A phenylalanine on a helix is the landmark of this site on the protein translation factor SUI1 homolog from Liliopsida. Around it lie charged and nonpolar helical residues, joined by a loop near the target's N-terminus.

Target sequence: MSDLDVQVPTAFDPFAEANAEDSGAGAGSKNYVHVRVQQRNGRKSLTTVQGLKKDYSYNKILKDLKKEFCCNGTVVQDPELGQVIQLQGDQRKNVATFLVQAGLAKKESIKIHGF

Starting nanobody: ELQLVESGGGLVQAGGSLTVSCAASGFTSVALGEGWSRQAPGKERELVAGINIVGVTYYADTVKGRFTISRDNAKNTLYLQMNSLKPEDTAMYYCARKALIRGTGISPWYWGQGTQVTVSG

Here is the predicted structure of the unmutated complex.
């Protein structure tokens, strides 16, 4: 069985250094990004995203998510969780893909929750 | 049609400064990341600088402290400010942009044709 090569391109990730340094403040503990969906009385779903690095601009990330997914959304401040991004609809898969491809989170650090 | 067009290259004396820029057009998806690479004659292309969607930057060790990457969202243009230039910075400089192909989950890197920077002295 050939091991396919695969990987195309590979290892070109100009943000690898930034990802490696994400542990500069949080050494010893993994920080997860939680992506959840809520449904209100059988109506529109909401997707929430929490746990992105606190020094990221959540408003900038939200703006790009809304543009890319063509959906409404907002950033709310939660007393315990900090800033939380809310998006209309079930955007769980879209958000996870976006965060990984944009280098904002590693795939293994994203926890997707649903009902 | 997707295009990345670099400009601003030229000849400069060692110790001088130069700004190269990269104009993007035709992209309907957001830029997930952007960067600059360079290739000197007989050498492999190397990554020089990158900037992600939230403004976190990367620089190769050979250019840290001398080069600054930035972008102007209103003009959809990426910049590389190069200061304290050395002859070993002579290379073709290429800009790059990562963007999703909608509906596929794939986000390839797109590259421009390059702009030549030559540092004499």
């Amino acid at each position: 069985m050939s091991d396919l090569d695969v990987q195309v391109p590979t290892a070109f990730d100009p943000f690898a250094e930034a990802n490696a340094e994400d542990s500069g403040a949080g050494a010893g503990s993994k920080n997860y990004v939680h992506v959840r969906v809520q449904q209100r009385n059988g109506r529109k779903s909401l997707t929430t995203v929490q746990g992105l690095k606190k020094d990221y601009s959540y408003n900038k990330i939200l703006k790009d998510l809304k543009k890319e997914f063509c959906c409404n959304g907002t950033v709310v401040q939660d007393p315990e969780l900090g800033q939380v991004i809310q998006l209309q609809g079930d955007q769980r898969k879209n958000v996870a893909t976006f965060l990984v491809q944009a280098g904002l989170a590693k795939k293994e650090s994203i926890k997707i929750h649903g009902f | 049609e997707l295009q990345l067009v670099e400009s601003g290259g030229g000849l400069v004396q060692a110790g001088g400064s130069l700004t190269v820029s990269c104009a993007a057009s035709g992209f309907t998806s957001v830029a997930l990341g952007e960067g600059w690479s360079r290739q000197a004659p007989g050498k492999e292309r190397e990554l020089v600088a990158g900037i992600n969607i939230v403004g976190v930057t990367y620089y190769a060790d050979t250019v840290k402290g001398r080069f600054t990457i930035s972008r102007d969202n209103a003009k959809n243009t990426l910049y590389l400010q190069m200061n304290s230039l050395k002859p070993e910075d002579t290379a073709m400089y290429y800009c790059a942009r990562k963007a999703l192909i909608r509906g596929t989950g794939i986000s390839p890197w797109y590259w421009g044709q390059g702009t030549q920077v030559t540092v004499s002295g």

All structures and outcomes here are computed from predicted complexes and an assessment of their interfaces, not measured. Numbering runs sequentially along each chain, without an antibody scheme. Each mutant is made from and compared with the reference, the best design so far.

## Gly105Leu

Gly105Leu, in CDR3, makes the nanobody more likely to bind, by the model. Glycine only grazes target Thr97 and Gln101, whereas leucine rests against Phe69, Lys93 and Thr97. Covering this helical patch with a nonpolar side chain probably outweighs the lost contact between binder Val30 and target Phe98. This mutant becomes the reference.

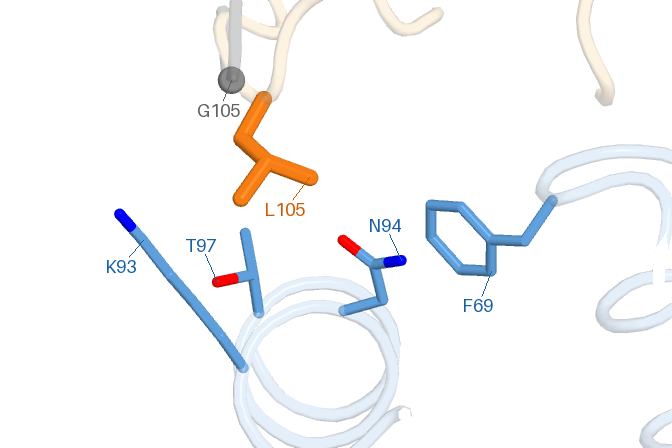
Gly105Leu, with the old residue in gray, the new in orange, and target Phe69, Lys93, Asn94 and Thr97 in blue. Throughout, dashed lines are the polar contacts of just the one model drawn; the text counts only contacts that most of the models share.

## Leu32Thr

With Leu32Thr in CDR1, predicted binding becomes less likely. Leucine touches target Phe98, Gln101 and Ala102, and the shorter, polar threonine keeps only the last two. The pose also shifts: binder Leu100 reaches target Phe98, but Leu105 leaves target Phe69, among other changes. Leucine seems the better partner for an aromatic ring, and it stays.

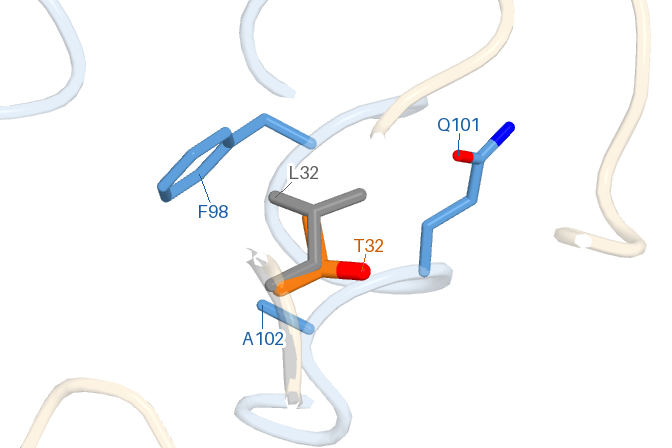
Leu32Thr beside target Phe98, Gln101 and Ala102.

## Asn52Trp+Lys98Asn

The model rates Asn52Trp+Lys98Asn far less likely to bind. In the reference, CDR2 Asn52 lies against target Phe15, and CDR3 Lys98 hydrogen-bonds to target Gln101. The mutant has no reliable pose, so crowding by tryptophan and loss of those bonds are only possibilities. Neither mutation can be blamed alone, and both are dropped.

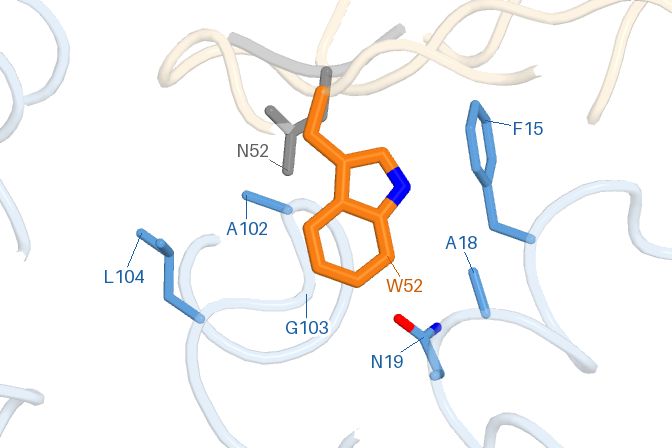
Asn52Trp with target Phe15, Ala18, Asn19, Ala102 and Leu104.

## Gly33Ile

Gly33Ile, in CDR1, is far more likely to bind, by the model. Glycine has no lasting contact, while isoleucine meets target Pro14, Phe15 and Ala102. Binder Ile53 also gains target Ile61. The branched side chain plausibly fills a nonpolar gap between the target's N-terminal loop and a helix. It joins Leu105 in the reference.

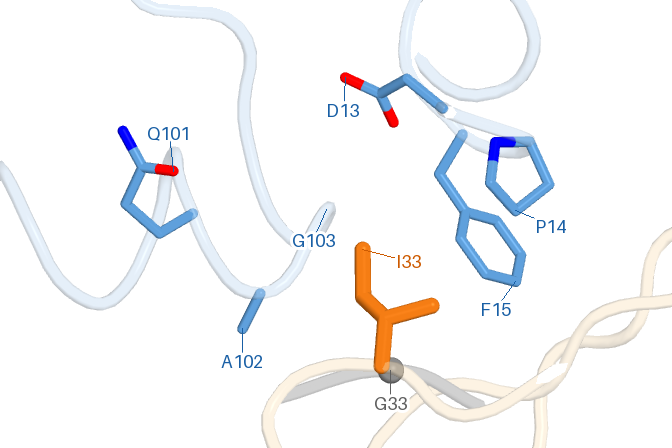
Gly33Ile among target Asp13, Pro14, Phe15 and Ala102.

## Ser29Asn

Ser29Asn lowers the modelled likelihood of binding. The CDR1 serine hydrogen-bonds to target Glu68, which asparagine merely brushes. Binder Lys98 and Ser107 each lose an interaction with target Gln101 as well. The short hydroxyl probably meets the carboxylate at a spacing that the longer amide cannot match, and serine is retained.

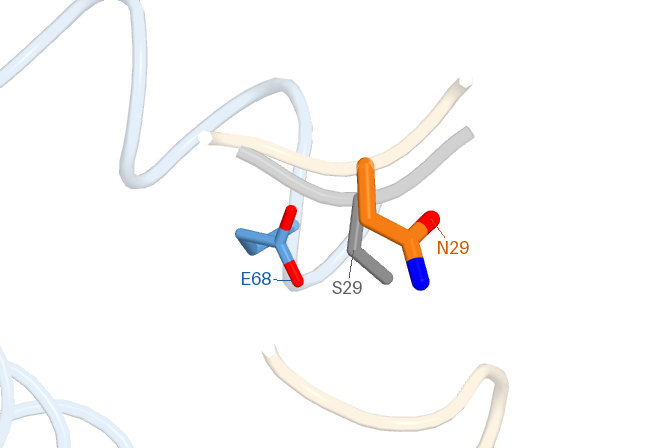
Ser29Asn next to target Glu68.

## Val56Phe

The CDR2 mutant Val56Phe is predicted to be less likely to bind. Valine contacts target Phe15 and Tyr56, while phenylalanine keeps Tyr56 and trades Phe15 for Asp55. An acidic neighbor is presumably poor compensation for an aromatic one. The reference keeps valine.

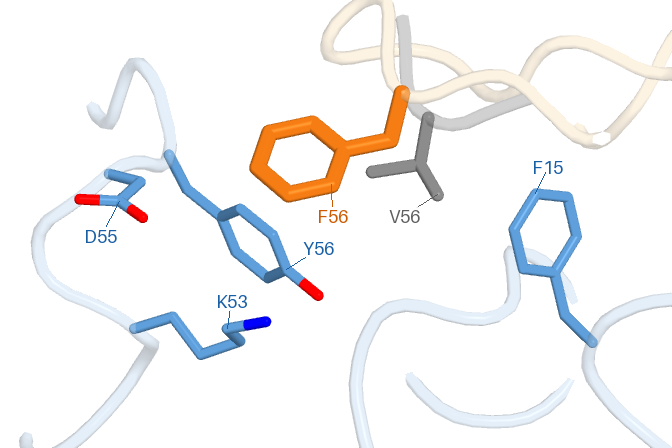
Val56Phe near target Phe15, Lys53, Asp55 and Tyr56.

## Leu100Phe+Pro108Arg

Together, Leu100Phe+Pro108Arg in CDR3 make binding more likely in the model. Leucine contacts target Glu68 and Phe69, whereas phenylalanine spans Glu68, Thr97, Phe98 and Gln101. Binder Val30 adds packing against target Glu68. Position 108 has no steady contact before or after, which points toward the broader ring as the cause, although the two effects are not separated. Both mutations enter the reference.

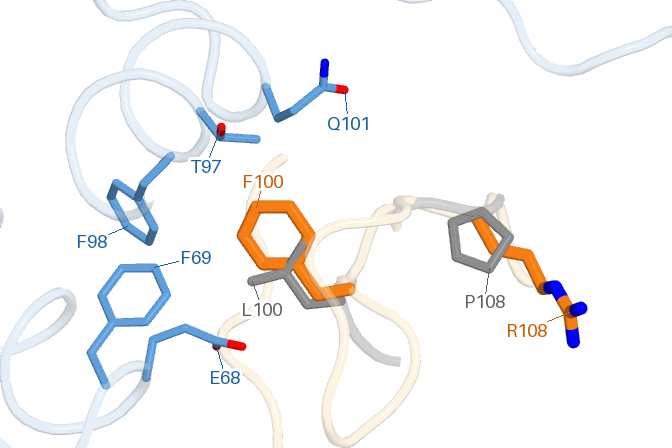
Leu100Phe+Pro108Arg with target Glu68, Phe69, Thr97, Phe98 and Gln101.

## Ile51Ala

Ile51Ala leaves the predicted chance of binding about the same. Either side chain at this CDR2 position only skims target Phe15, so trimming it seems to remove little from the interface. The reference is unchanged.

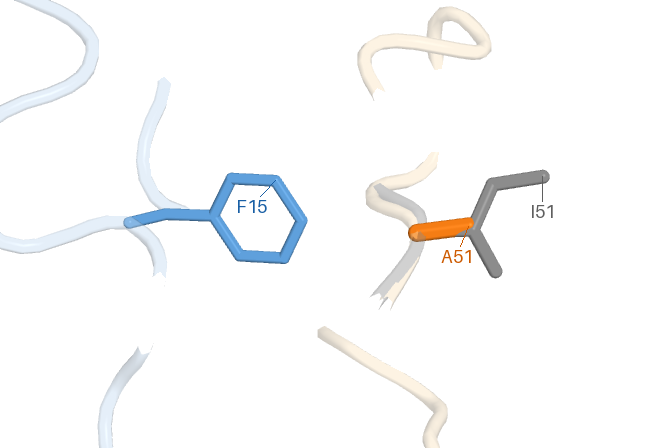
Ile51Ala near target Phe15.

## Leu105Pro

By the model, Leu105Pro is less likely to bind. Leucine now covers target Phe69, Lys93, Asn94 and Thr97, while proline scarcely reaches Thr97. Binder Val30 also loses its packing on target Glu68. Proline probably lacks the reach for this patch and may constrain CDR3, so leucine remains.

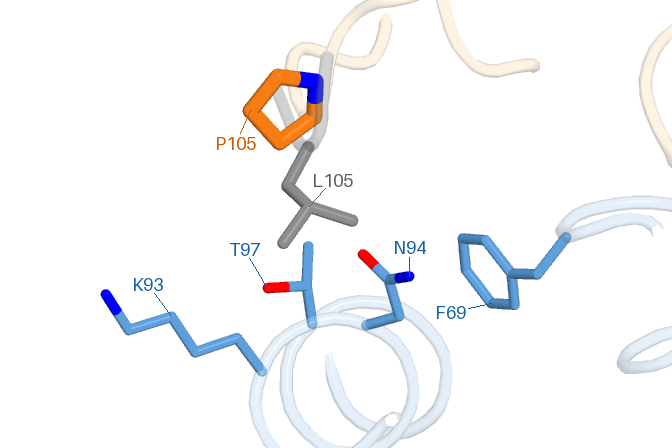
Leu105Pro facing target Phe69, Lys93, Asn94 and Thr97.

## Trp109Tyr

Trp109Tyr, in CDR3, is about as likely to bind as the reference, by the model. Both rings lie against target Phe12 and Asp13, and tyrosine adds a hydrogen bond to the Phe12 backbone. Either aromatic residue appears adequate, with no clear net gain from the bond. The mutation is not carried forward.

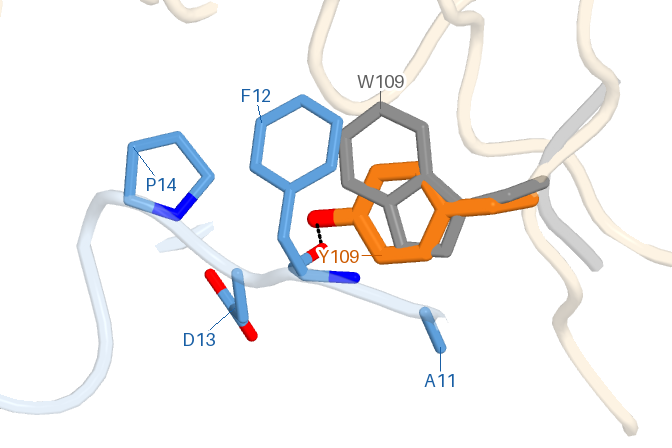
Trp109Tyr along target Ala11, Phe12, Asp13 and Pro14.

## Gly50Tyr

The computed likelihood of binding hardly moves with Gly50Tyr in CDR2. Glycine is at the edge of contact with target Phe15, while tyrosine settles on Pro14 and Phe15. However, binder Ile33 loses target Pro14, and target Asp13 loses its salt bridge to binder Lys98 and its contact with Trp109. The gains and losses may cancel, and glycine stays.

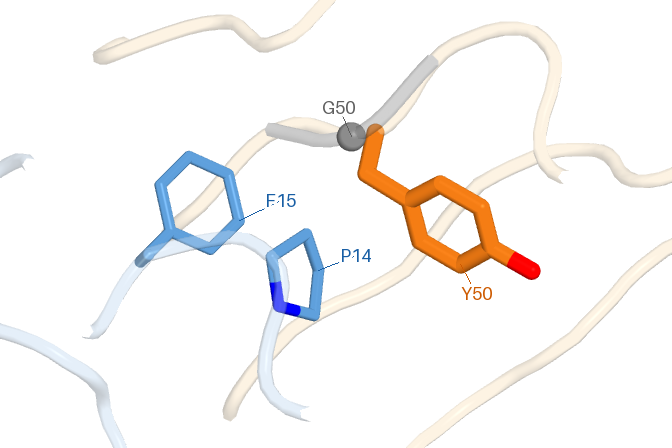
Gly50Tyr beside target Pro14 and Phe15.

## Ile33Lys

Ile33Lys makes binding less likely, according to the model. Lysine keeps isoleucine's contacts with target Phe15 and Ala102 and forms a salt bridge with Asp13, but gives up Pro14. The ion pair apparently does not repay the cost of putting a charge among nonpolar residues. Isoleucine is kept.

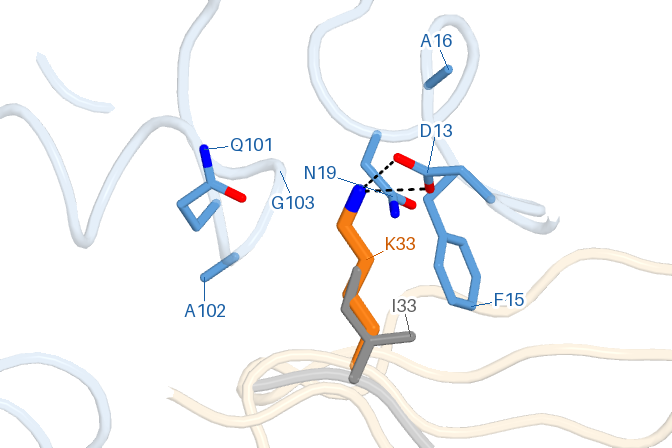
Ile33Lys among target Asp13, Phe15 and Ala102.

## Leu32Thr on the current reference

On this later reference, Leu32Thr is again less likely to bind, by the model. This time threonine holds target Phe98 and Ala102 but loses Gln101. Since the missing partner differs between the two backgrounds, threonine may simply be too short to span everything leucine does. The reference stands.

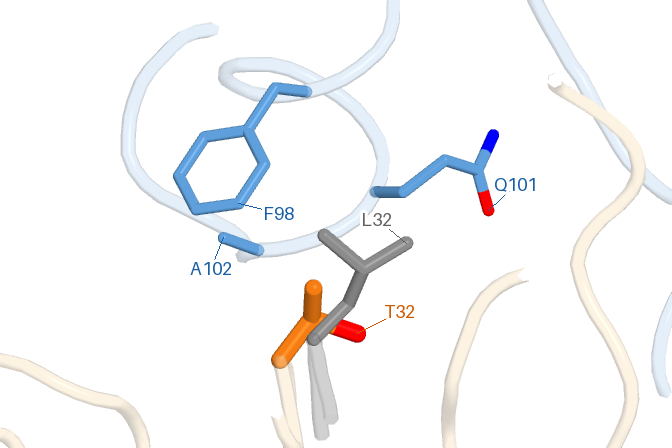
Leu32Thr against target Phe98, Gln101 and Ala102.

## Ile51Met

The model finds Ile51Met about equally likely to bind. Methionine, like isoleucine and alanine, makes only glancing contact with target Phe15, which supports reading this position as peripheral. Isoleucine stays in place.

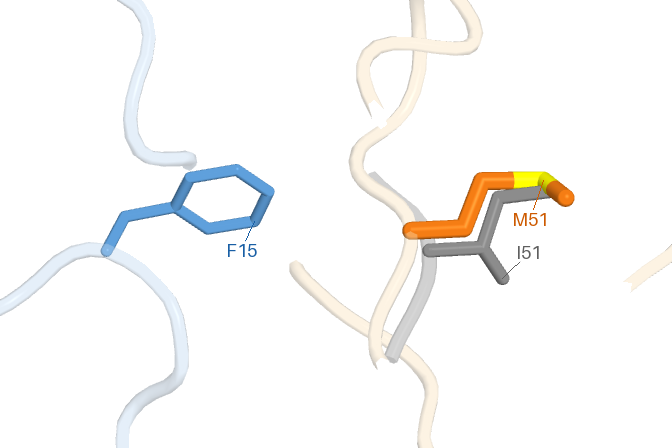
Ile51Met close to target Phe15.

## Leu105Trp

Predicted binding is far less likely with Leu105Trp. Tryptophan retains target Phe69 and Asn94, hydrogen-bonds to the latter and reaches Glu68, but loses leucine's contacts with Lys93 and Thr97. The rigid indole may fit the patch poorly, though the contacts alone do not explain so large a drop. The mutation is discarded.

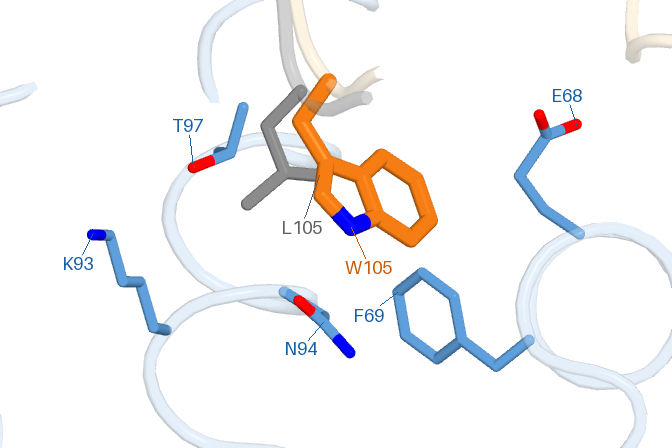
Leu105Trp with target Glu68, Phe69, Lys93, Asn94 and Thr97.

## Thr28Pro+Ile53Gln

Thr28Pro+Ile53Gln comes out far less likely to bind in the model. In the reference, CDR1 Thr28 hardly meets target Lys67, while CDR2 Ile53 nestles among target Ile61, Asp64, Phe98 and Leu104. A polar amide in that largely nonpolar pocket is the likelier cause, but proline could also distort CDR1, and the mutant gives no dependable pose to inspect. Neither mutation is kept.

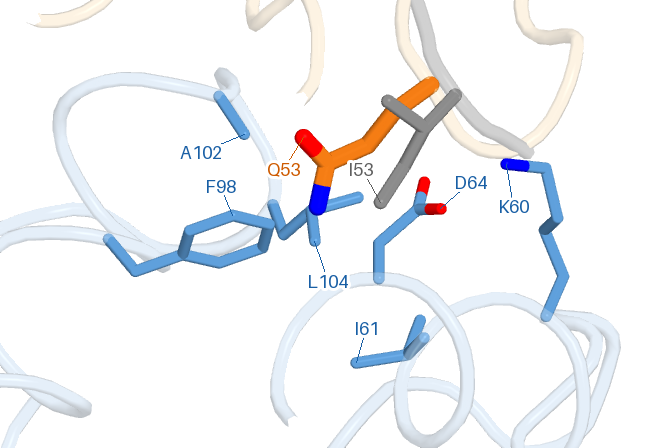
Ile53Gln laid onto the earlier design's pose, with target Ile61, Asp64, Phe98 and Leu104.

## Phe100Tyr+Leu105Thr

Phe100Tyr+Leu105Thr reduces the predicted likelihood of binding. Tyrosine keeps most of phenylalanine's partners and hydrogen-bonds to target Gln101, but loses Thr97. Threonine only skirts the patch that leucine covers. Binder Val30 and Ser107 also lose packing on target Phe98 and Gln101, respectively. Poor coverage at 105 would fit the glycine and proline results, but tyrosine's share is unknown. The reference holds.

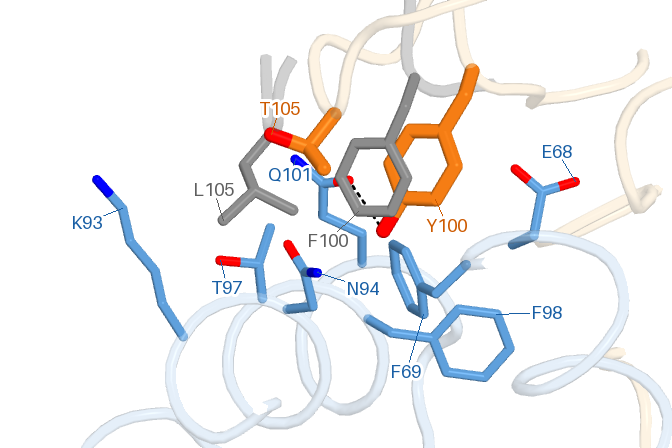
Phe100Tyr+Leu105Thr across target Glu68, Phe69, Asn94, Thr97, Phe98 and Gln101.

## Leu32Val+Trp109Tyr

Leu32Val+Trp109Tyr is less likely to bind, by the model. Valine still touches target Phe98, Gln101 and Ala102, and tyrosine keeps target Phe12 and Asp13 while hydrogen-bonding to both. The contacts therefore offer no clear explanation. Because Trp109Tyr alone changes little, looser packing by the shorter valine is a reasonable guess. The pair is not adopted.

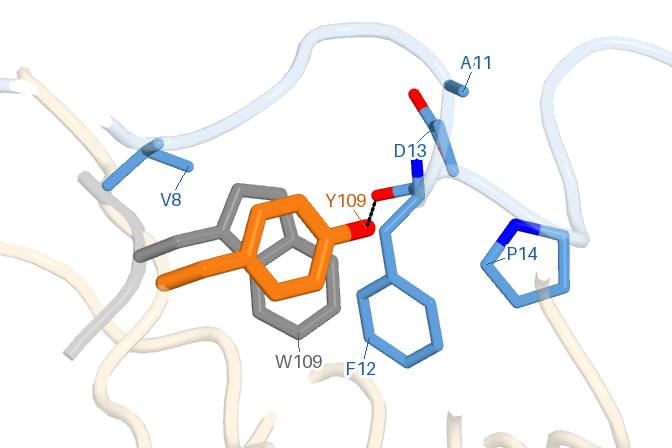
Trp109Tyr with target Val8, Ala11, Phe12, Asp13 and Pro14.

## The resulting design

The best design carries Gly33Ile+Leu100Phe+Gly105Leu+Pro108Arg. By the model, it is far more likely to bind than the starting nanobody, and its interface is predicted with confidence.

Final sequence: ELQLVESGGGLVQAGGSLTVSCAASGFTSVALIEGWSRQAPGKERELVAGINIVGVTYYADTVKGRFTISRDNAKNTLYLQMNSLKPEDTAMYYCARKAFIRGTLISRWYWGQGTQVTVSG

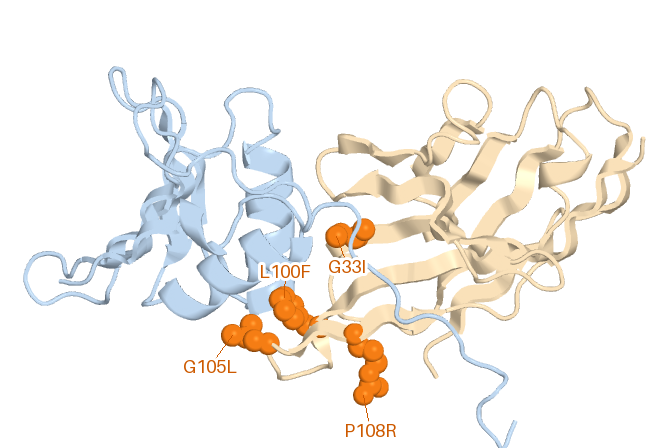
The whole final complex, with the target pale blue, the binder pale orange and the side chains that differ from the start as orange spheres.

## What the target asks of a binder

The predictions favor medium-sized aliphatic side chains at three binder positions: Ile33 between target Pro14, Phe15 and Ala102; Leu32 across Phe98, Gln101 and Ala102; and Leu105 on Phe69, Lys93, Asn94 and Thr97. Binder Ile53 and Phe100 add nonpolar contact around target Phe98, though their support comes only from paired mutations.

Among polar contacts, the model prefers Ser29 for hydrogen-bonding to target Glu68. Binder Lys98, which links target Asp13 and Gln101, looks worth keeping but is never tested alone. Position 109 accepts tryptophan or tyrosine against target Phe12, and positions 50 and 51 tolerate the mutations tried without benefit.

The predictions disfavor shorter side chains at 32, glycine or lysine at 33, asparagine at 29, phenylalanine at 56, and small or very bulky residues at 105. They also argue against giving up well-fitted nonpolar packing for an extra hydrogen bond or salt bridge.